Sequence changes in a minibinder directed at the putative acetyltransferase EpsM

Target sequence, from EpsM: MNKLIGVYGASGFGREVMPLVRKQYAHLNKEAFVFIDDADTINDLNGYKVITYKDFLERDTHNKYITIAIADSKIRQLLADKLIADDIQNIDVQADNATILDNVELGEGSIICHHTCLTSNIKVGKYFHANIYSYIAHDCIIGDYVTFAPRVSCNGNIHIHDHAYIGTGAIIKQGTPDKPLIIGNGAVVGMGAVVTKDVPAGAVVVGNPAKPLVKK

Starting binder, 69 residues: SEDFFKSLSAEEKEDFKNLALSLLHRASDEAFQFFELSGSDNEDAAEAFIDFIEARDEILEILEEIFSN

Predicted complex (target, then binder):
Amino acid sequence: MNKLIGVYGASGFGREVMPLVRKQYAHLNKEAFVFIDDADTINDLNGYKVITYKDFLERDTHNKYITIAIADSKIRQLLADKLIADDIQNIDVQADNATILDNVELGEGSIICHHTCLTSNIKVGKYFHANIYSYIAHDCIIGDYVTFAPRVSCNGNIHIHDHAYIGTGAIIKQGTPDKPLIIGNGAVVGMGAVVTKDVPAGAVVVGNPAKPLVKK
Amino acid sequence: SEDFFKSLSAEEKEDFKNLALSLLHRASDEAFQFFELSGSDNEDAAEAFIDFIEARDEILEILEEIFSN
Repeated sequence: MNKLIGVYGASGFGREVMPLVRKQYAHLNKEAFVFIDDADTINDLNGYKVITYKDFLERDTHNKYITIAIADSKIRQLLADKLIADDIQNIDVQADNATILDNVELGEGSIICHHTCLTSNIKVGKYFHANIYSYIAHDCIIGDYVTFAPRVSCNGNIHIHDHAYIGTGAIIKQGTPDKPLIIGNGAVVGMGAVVTKDVPAGAVVVGNPAKPLVKK
Repeated sequence: SEDFFKSLSAEEKEDFKNLALSLLHRASDEAFQFFELSGSDNEDAAEAFIDFIEARDEILEILEEIFSN
């Protein structure tokens, strides 16, 4: 075996990502693909072995690659740093029907799922997740470790800072070239929210129009 | 305690870190799923999610400190 490909995370999302990886590397035998989970209570998931990260490193294969299928951006970042420290290469994962148009830059370690569209003049940082049916329109700047849940509508001239989470079916109103709409670092946009104004760093916003949650 | 972690070998520290991260990942998946399933108008679920995020950040800070020493 000249390549070993790990999907880090044996959760529901990891199980969704494995078929994308298998198709992207269809020339490899099934044994080239494993899940990585260090709290190992099962050894087989959807017909793939589940091994610890230590066992992955100990495999007698020099060409080792990992995609981090973990939605929590802070855990994803810590694991990404561990890959660098252990000299393990990350891979970019992209569904075959994802559409990427002109002048799109994607940082390393992305997972771009089925039925997504990144249109034009877009810059995306590292370890970005775009789950199924999500899109990014023109002139957007997306930071590192940003997570889109399914069916996110990211319209034009929007800036999303590092570690932001955009919930299922959220809609973000377009900005303008001289005043883009800003979603701040680590902000959380709830399921189905309609964002019409900037979201402060660390804020959790919900509803239509989206408003910050205030703890009672 | 700090003394306990100082007594661990490099391999034992790495094993502990990997296990802790896997457990935290599972807890985080459950927290995000709970938040998504509860809907955007459930203030109690949103407050619980905020509390989880704060605890997760604190745990990650502790893990990073242990492994930087």

The binder faces EpsM with its second and third helices. One side of the target site combines acidic loop residues (Asp37, Asp38, Asp72) with helices bearing lysines and the nonpolar Ile75, Leu78 and Leu79. On the other, the target offers Tyr165, a hydrophobic patch (Val188, Val204, Val206, Leu213) and a tail ending in Lys215 and Lys216. All structures and binding outcomes described here are computed, not measured. Each variant is compared with its parent, the best design so far, and its changes carry forward only if it does better.

The first variant, with S28T, E43I and L60N, underperforms the starting design in silico by a wide margin. In the parent, binder Ser28 hydrogen-bonds to target Asp72, and binder Leu60 rests against target Lys74 and Leu78. The variant cannot be placed reliably on the target, so its contacts offer no explanation.

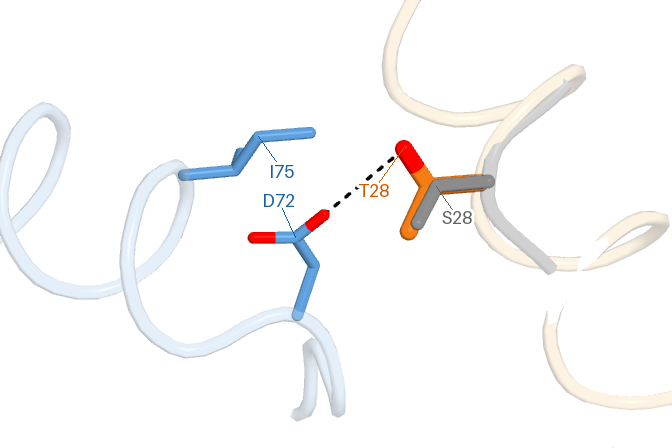
S28T near target Asp72 and Ile75, with the old side chain in gray, the new one in orange and target residues in blue. Dashes in these pictures mark polar contacts in a single prediction; the description keeps to bonds found in a majority of the models.

With D15R, D29E and A46P, predicted binding is essentially unchanged. Binder Glu29 keeps the hydrogen bond to target Ser11, and the proline meets target Leu213 as alanine does. The arginine makes fuller contact with target Lys54, but a backbone hydrogen bond to target Lys216 disappears, so gains and losses may cancel.

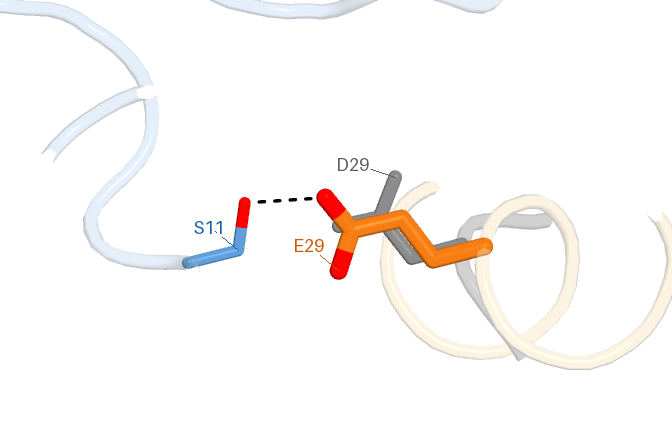
D29E beside target Ser11.

Combining L21W, F35L and S40W sharply reduces predicted binding. Binder Phe35 covers target Val188, Gly190, Val204 and Val206, whereas leucine finds no lasting contact. Binder Trp40 reaches that same patch and Trp21 lies against target Ile75, Leu78 and Leu79, but this added bulk apparently cannot compensate, or carries its own cost.

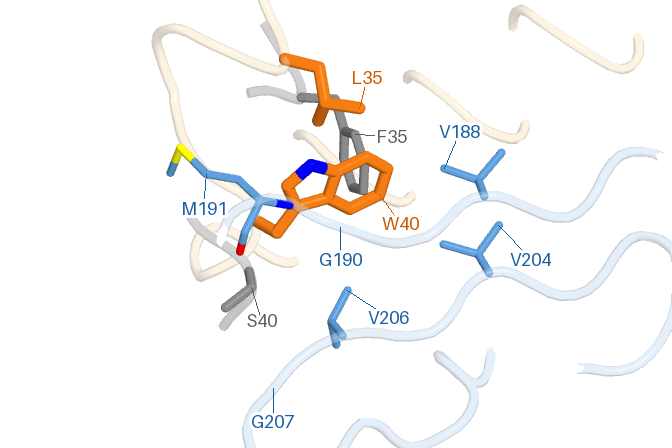
S40W and F35L at target Val188, Gly190, Met191, Val204 and Val206.

L21A, E43D and R56F together are predicted to destabilize the complex severely. Phenylalanine cannot form the salt bridge that binder Arg56 makes with target Asp72. That loss is a plausible contributor, although the variant has no dependable modelled position in which to check it.

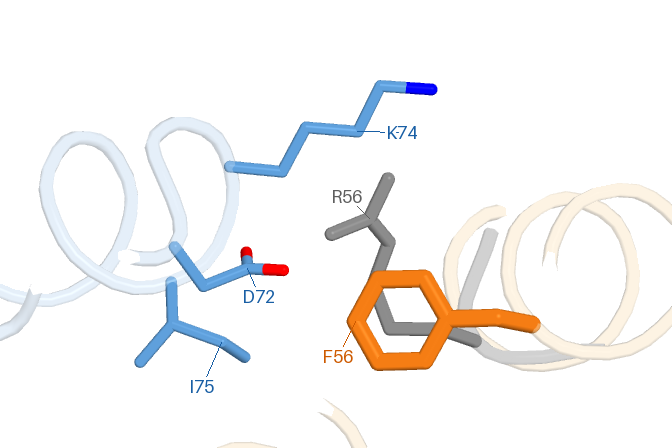
R56F near target Asp72, Lys74 and Ile75.

For E11R with E14L, computed binding goes down. Binder Glu11 pairs with target Lys54, while arginine pairs with target Glu58 and brings positive charge close to that lysine. Binder Leu14 removes a like-charge approach to target Asp86 but makes no stable contact. Repulsion from the lysine may outweigh the gains.

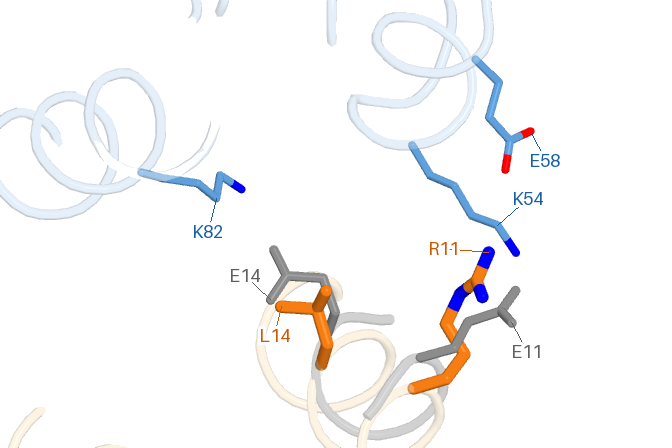
E11R and E14L with target Lys54, Glu58 and Lys82.

The variant carrying A46N, E47Q and I50L in the third helix outperforms the parent in silico and replaces it. Where binder Ile50 contacts only target Lys215, leucine also reaches target Val204 and Leu213. Binder Gln47 adds a backbone hydrogen bond to target Val214 while keeping the one to Lys216, and binder Asn46 stays against target Leu213. A closer fit along the target's tail probably explains the gain, though no single change is isolated.

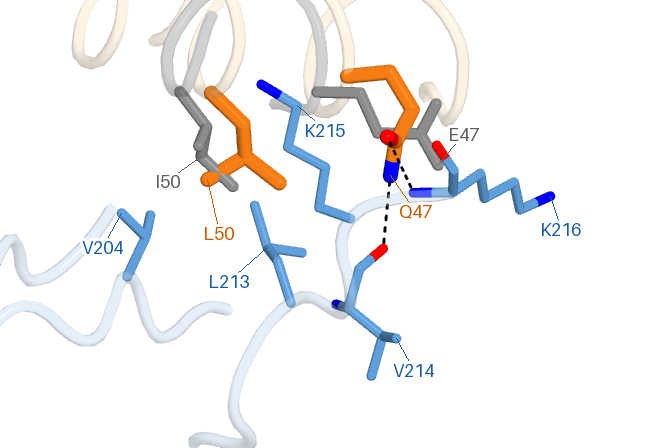
I50L and E47Q against target Val204 and Leu213 through Lys216.

Adding L21N and F35L gives a variant predicted to bind much more weakly. Binder Leu35 only grazes the valine-rich patch on which phenylalanine sits, and the polar Asn21 is left near target Ile75 and Leu78. The patch seems to suit a broad aromatic ring, but both F35L variants also alter binder Leu21, so either position could be responsible.

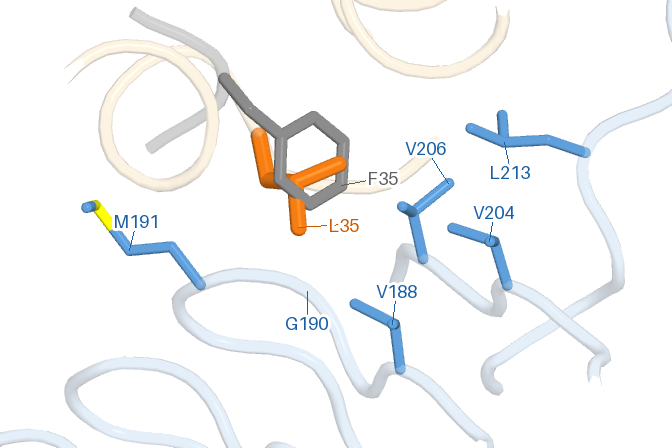
F35L among target Val188, Gly190, Val204 and Val206.

Computed binding goes down steeply with F32W, E36D and E43R. Binder Asp36, shorter than glutamate, keeps the hydrogen bond to target Tyr165 but no longer reaches target Thr168 or Met191. Binder Arg43 turns a salt bridge with target Lys216 into a like-charge pairing. These losses likely outweigh the tryptophan's added contact with target Val188.

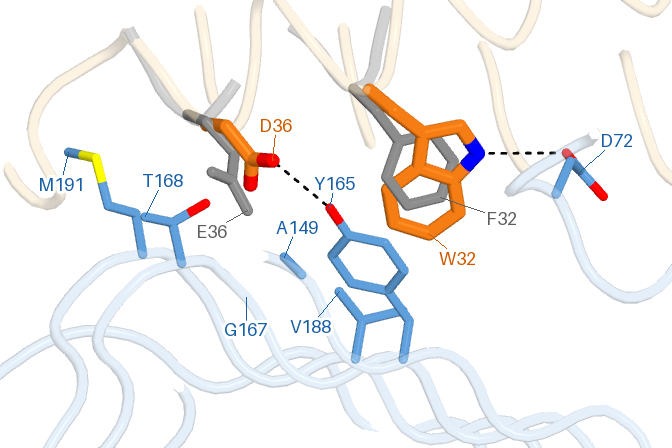
E36D and F32W near target Tyr165, Thr168, Val188 and Met191.

E14S, D15Q and K17Y, early in the second helix, are predicted to stabilize the complex and are carried forward. Binder Gln15 settles against target Lys54, which aspartate only brushes, and binder Tyr17 lightly meets target Leu78 and Lys82. Binder Ser14 has no steady partner, but nearby binder residues gain contacts with target Tyr53 and Leu79. Neutral side chains may let this stretch sit more snugly.

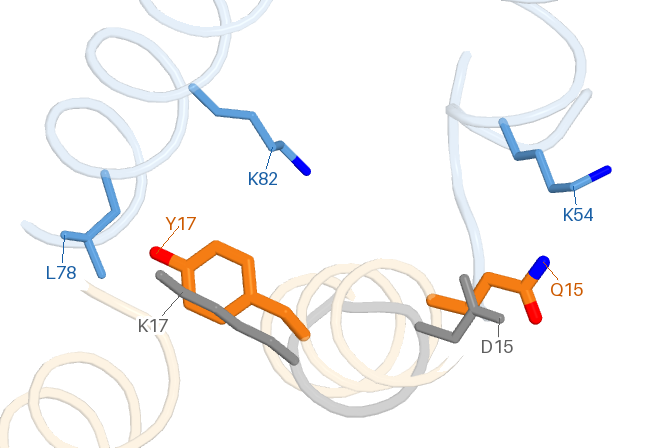
D15Q and K17Y with target Lys54, Leu78 and Lys82.

E2R, S22A and F32R leave predicted binding about the same. Binder Ala22 gives up serine's hydrogen bonds but stays against target Asp38 and Ala39. Binder Arg32 takes over the contact with target Tyr165, and binder position 2 remains outside the interface. Hydrogen bonds from binder Glu36 to target Thr168 also vanish, suggesting that several polar contacts are dispensable.

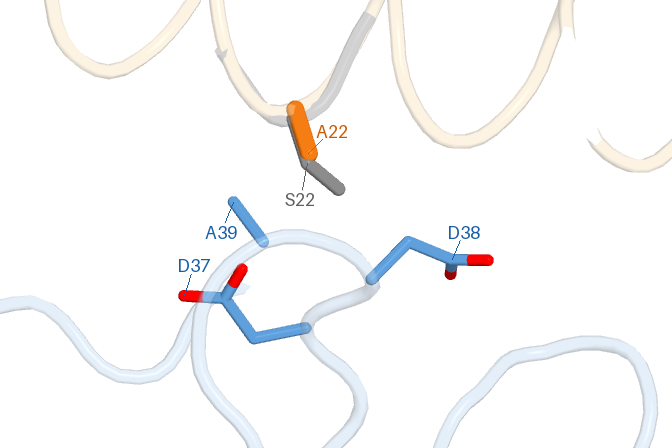
S22A beside target Asp37, Asp38 and Ala39.

A variant with H25W and R26H roughly matches the parent in silico. Binder His25 contacts target Ile70, and tryptophan extends this to target Gly9, Ser11, Asp37 and Ile75. Binder His26 trades arginine's salt bridge with target Asp40 for a hydrogen bond to Asp37, which may offset the larger footprint.

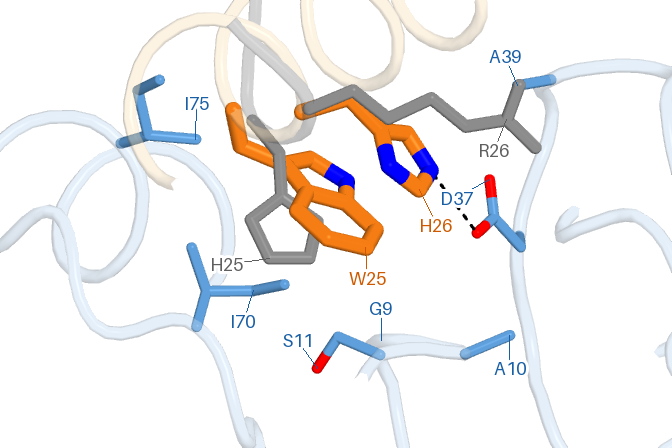
H25W and R26H near target Ser11, Asp37, Ala39, Ile70 and Ile75.

With H25K, N46W and L60F, predicted binding is greatly reduced. Binder Lys25 forms salt bridges with target Asp37 and Asp38, the tryptophan adds target Val206, and the phenylalanine adds target Leu78. Meanwhile, binder Glu11 and Gln15 lose hold of target Lys54. The bulkier residues might shift the binder, but the local contacts do not explain so large a drop.

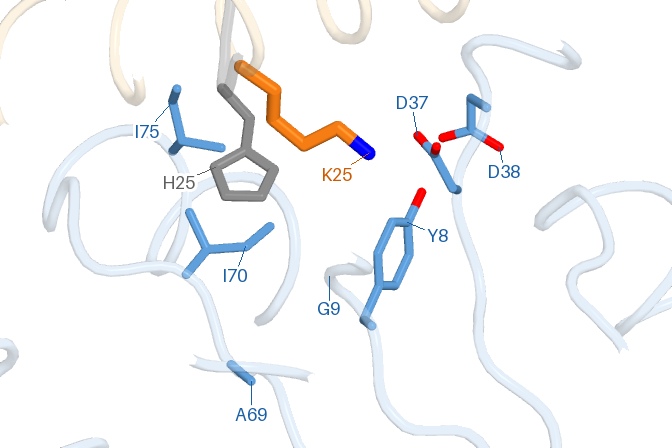
H25K among target Asp37, Asp38, Ile70 and Ile75.

Q15W and H25Y have little net effect on computed binding. Binder Tyr25 touches more of the target than histidine does and hydrogen-bonds to target Asp37 and the Ala10 backbone. Against this, binder Trp15 leaves target Lys54, and binder Arg26 loses its salt bridge with target Asp40, so the effects may balance.

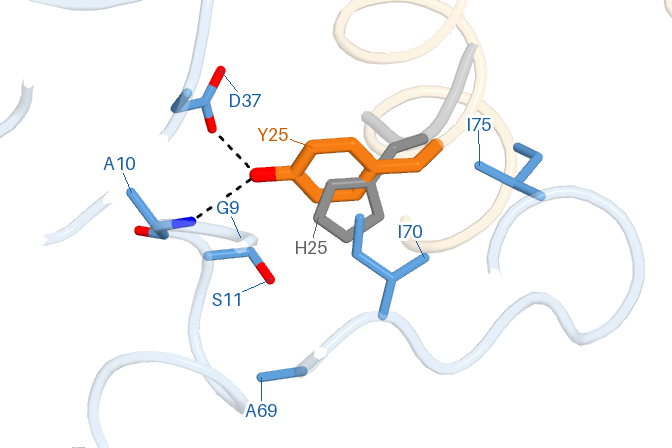
H25Y near target Gly9, Ala10, Asp37, Ile70 and Ile75.

The pair L50F and R56E underperforms the parent in silico. Binder Phe50 meets the same residues as leucine, although neighboring polar contacts with target Val214 and Lys216 are lost. Binder Glu56 puts negative charge beside target Asp72 in place of a salt bridge. Both repulsion and crowding at the target's tail could contribute.

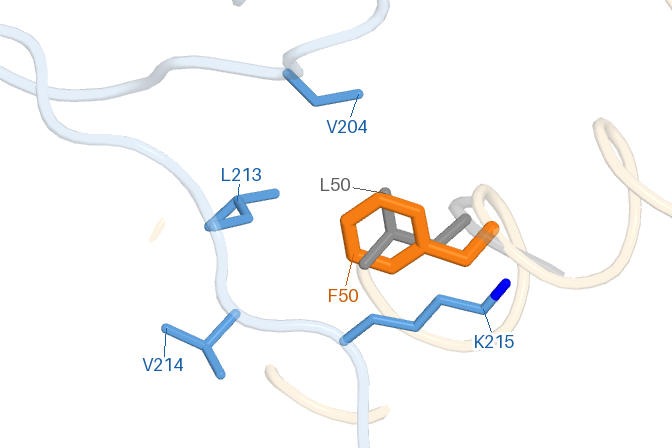
L50F against target Val204, Leu213, Val214 and Lys215.

Introducing N18V and H25S improves predicted binding, and this variant becomes the parent. Binder Val18 stays against target Asp38 and Tyr53 and lies along target Lys82, which now hydrogen-bonds to binder Ser14 instead of Asn18. Binder Ser25 contacts target Ile75 as well as Ile70, and binder Tyr17 and Leu21 engage target Lys82 and Ile75 more fully. The compact side chains may allow closer seating, despite lost hydrogen bonds to target Ser11 and the Thr168 backbone.

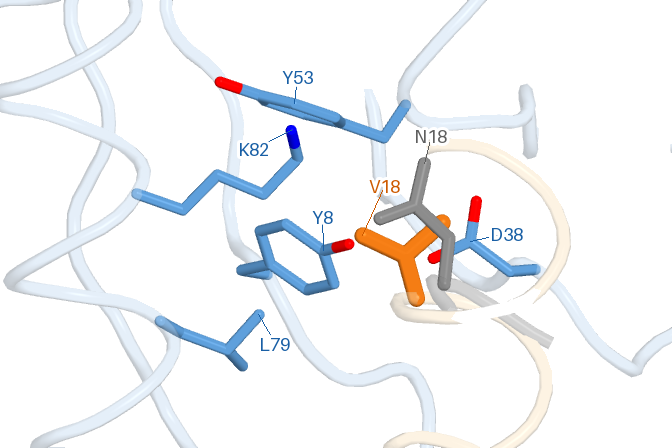
N18V among target Asp38, Tyr53, Leu79 and Lys82.

Predicted binding holds about level with F32R, L37A and S40G. Arginine again substitutes for phenylalanine against target Tyr165, and binder Glu36 again loses its bond to target Thr168. Binder position 37 has no stable contact either way, and glycine loosens a loop contact with target Val206 that appears to matter little.

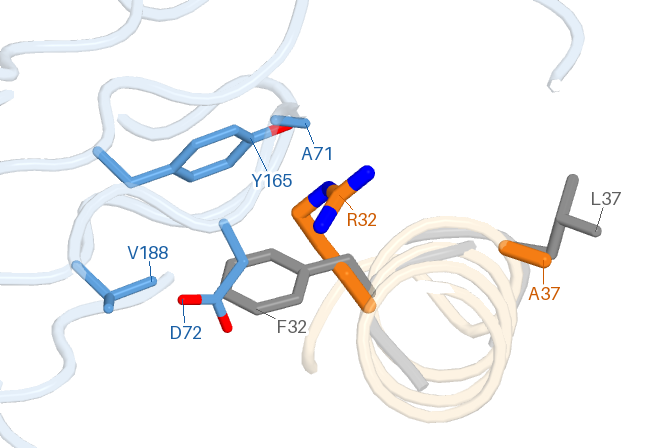
F32R and L37A with target Asp72, Tyr165 and Val188.

L23E with I66L performs on a par with the parent in silico. Binder Glu23 only skims target Ala39, where leucine makes full contact, and binder position 66 stays off the interface. Binder Leu19 and Arg26 also lose contacts with this target loop, which suggests a tolerant edge of the site.

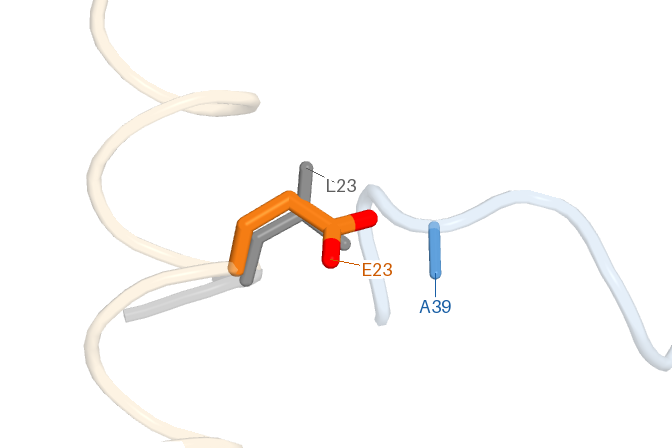
L23E beside target Ala39.

The variant with Q47R, L50I and D57Y is predicted to bind more weakly. Binder Arg47 lacks glutamine's backbone hydrogen bonds to target Val214 and Lys216, and binder Ile50 keeps target Leu213 but loses Val204 and Lys215. The tyrosine removes a salt bridge with target Lys74. Each change sheds contacts, so the cost may be shared.

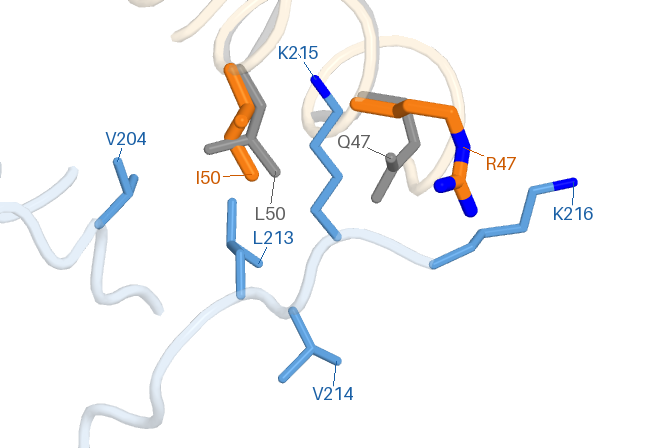
L50I and Q47R against target Val204 and Leu213 through Lys216.

The best design overall carries E14S, D15Q, K17Y, N18V, H25S, A46N, E47Q and I50L. It far outperforms the starting binder in silico, and its interface is predicted with confidence.

Final binder: SEDFFKSLSAEEKSQFYVLALSLLSRASDEAFQFFELSGSDNEDANQAFLDFIEARDEILEILEEIFSN

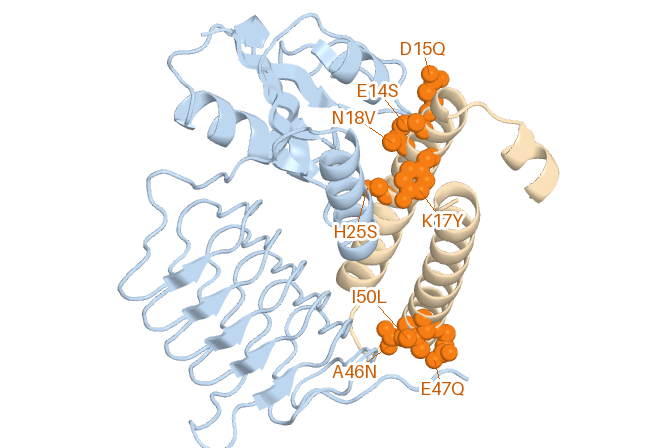
The final complex, with the target in pale blue, the binder in pale orange and side chains that differ from the start as orange spheres.

The predictions favor a binder that fits both sides of the site closely, although the role of each position is inferred from changes made in groups. At the target's hydrophobic patch and tail, they favor an aromatic ring at binder position 35, leucine at 50 and a glutamine at 47 that can hydrogen-bond to the backbone. Along the second helix, they favor neutral residues at binder positions 14, 15 and 17, a compact nonpolar residue at 18 and leucine at 21. Serine suits position 25, where large rings are tolerated without evident gain.

The favored charges complement the target: binder Glu11, Glu43 and Asp57 face target Lys54, Lys216 and Lys74, respectively, and binder Arg56 faces target Asp72. Binder positions 22, 23 and 32 accept the substitutions tried. The predictions argue against reversing the paired charges, shrinking binder Phe35 or Glu36, replacing binder Leu21 or Leu60, and adding bulk merely to gain contacts.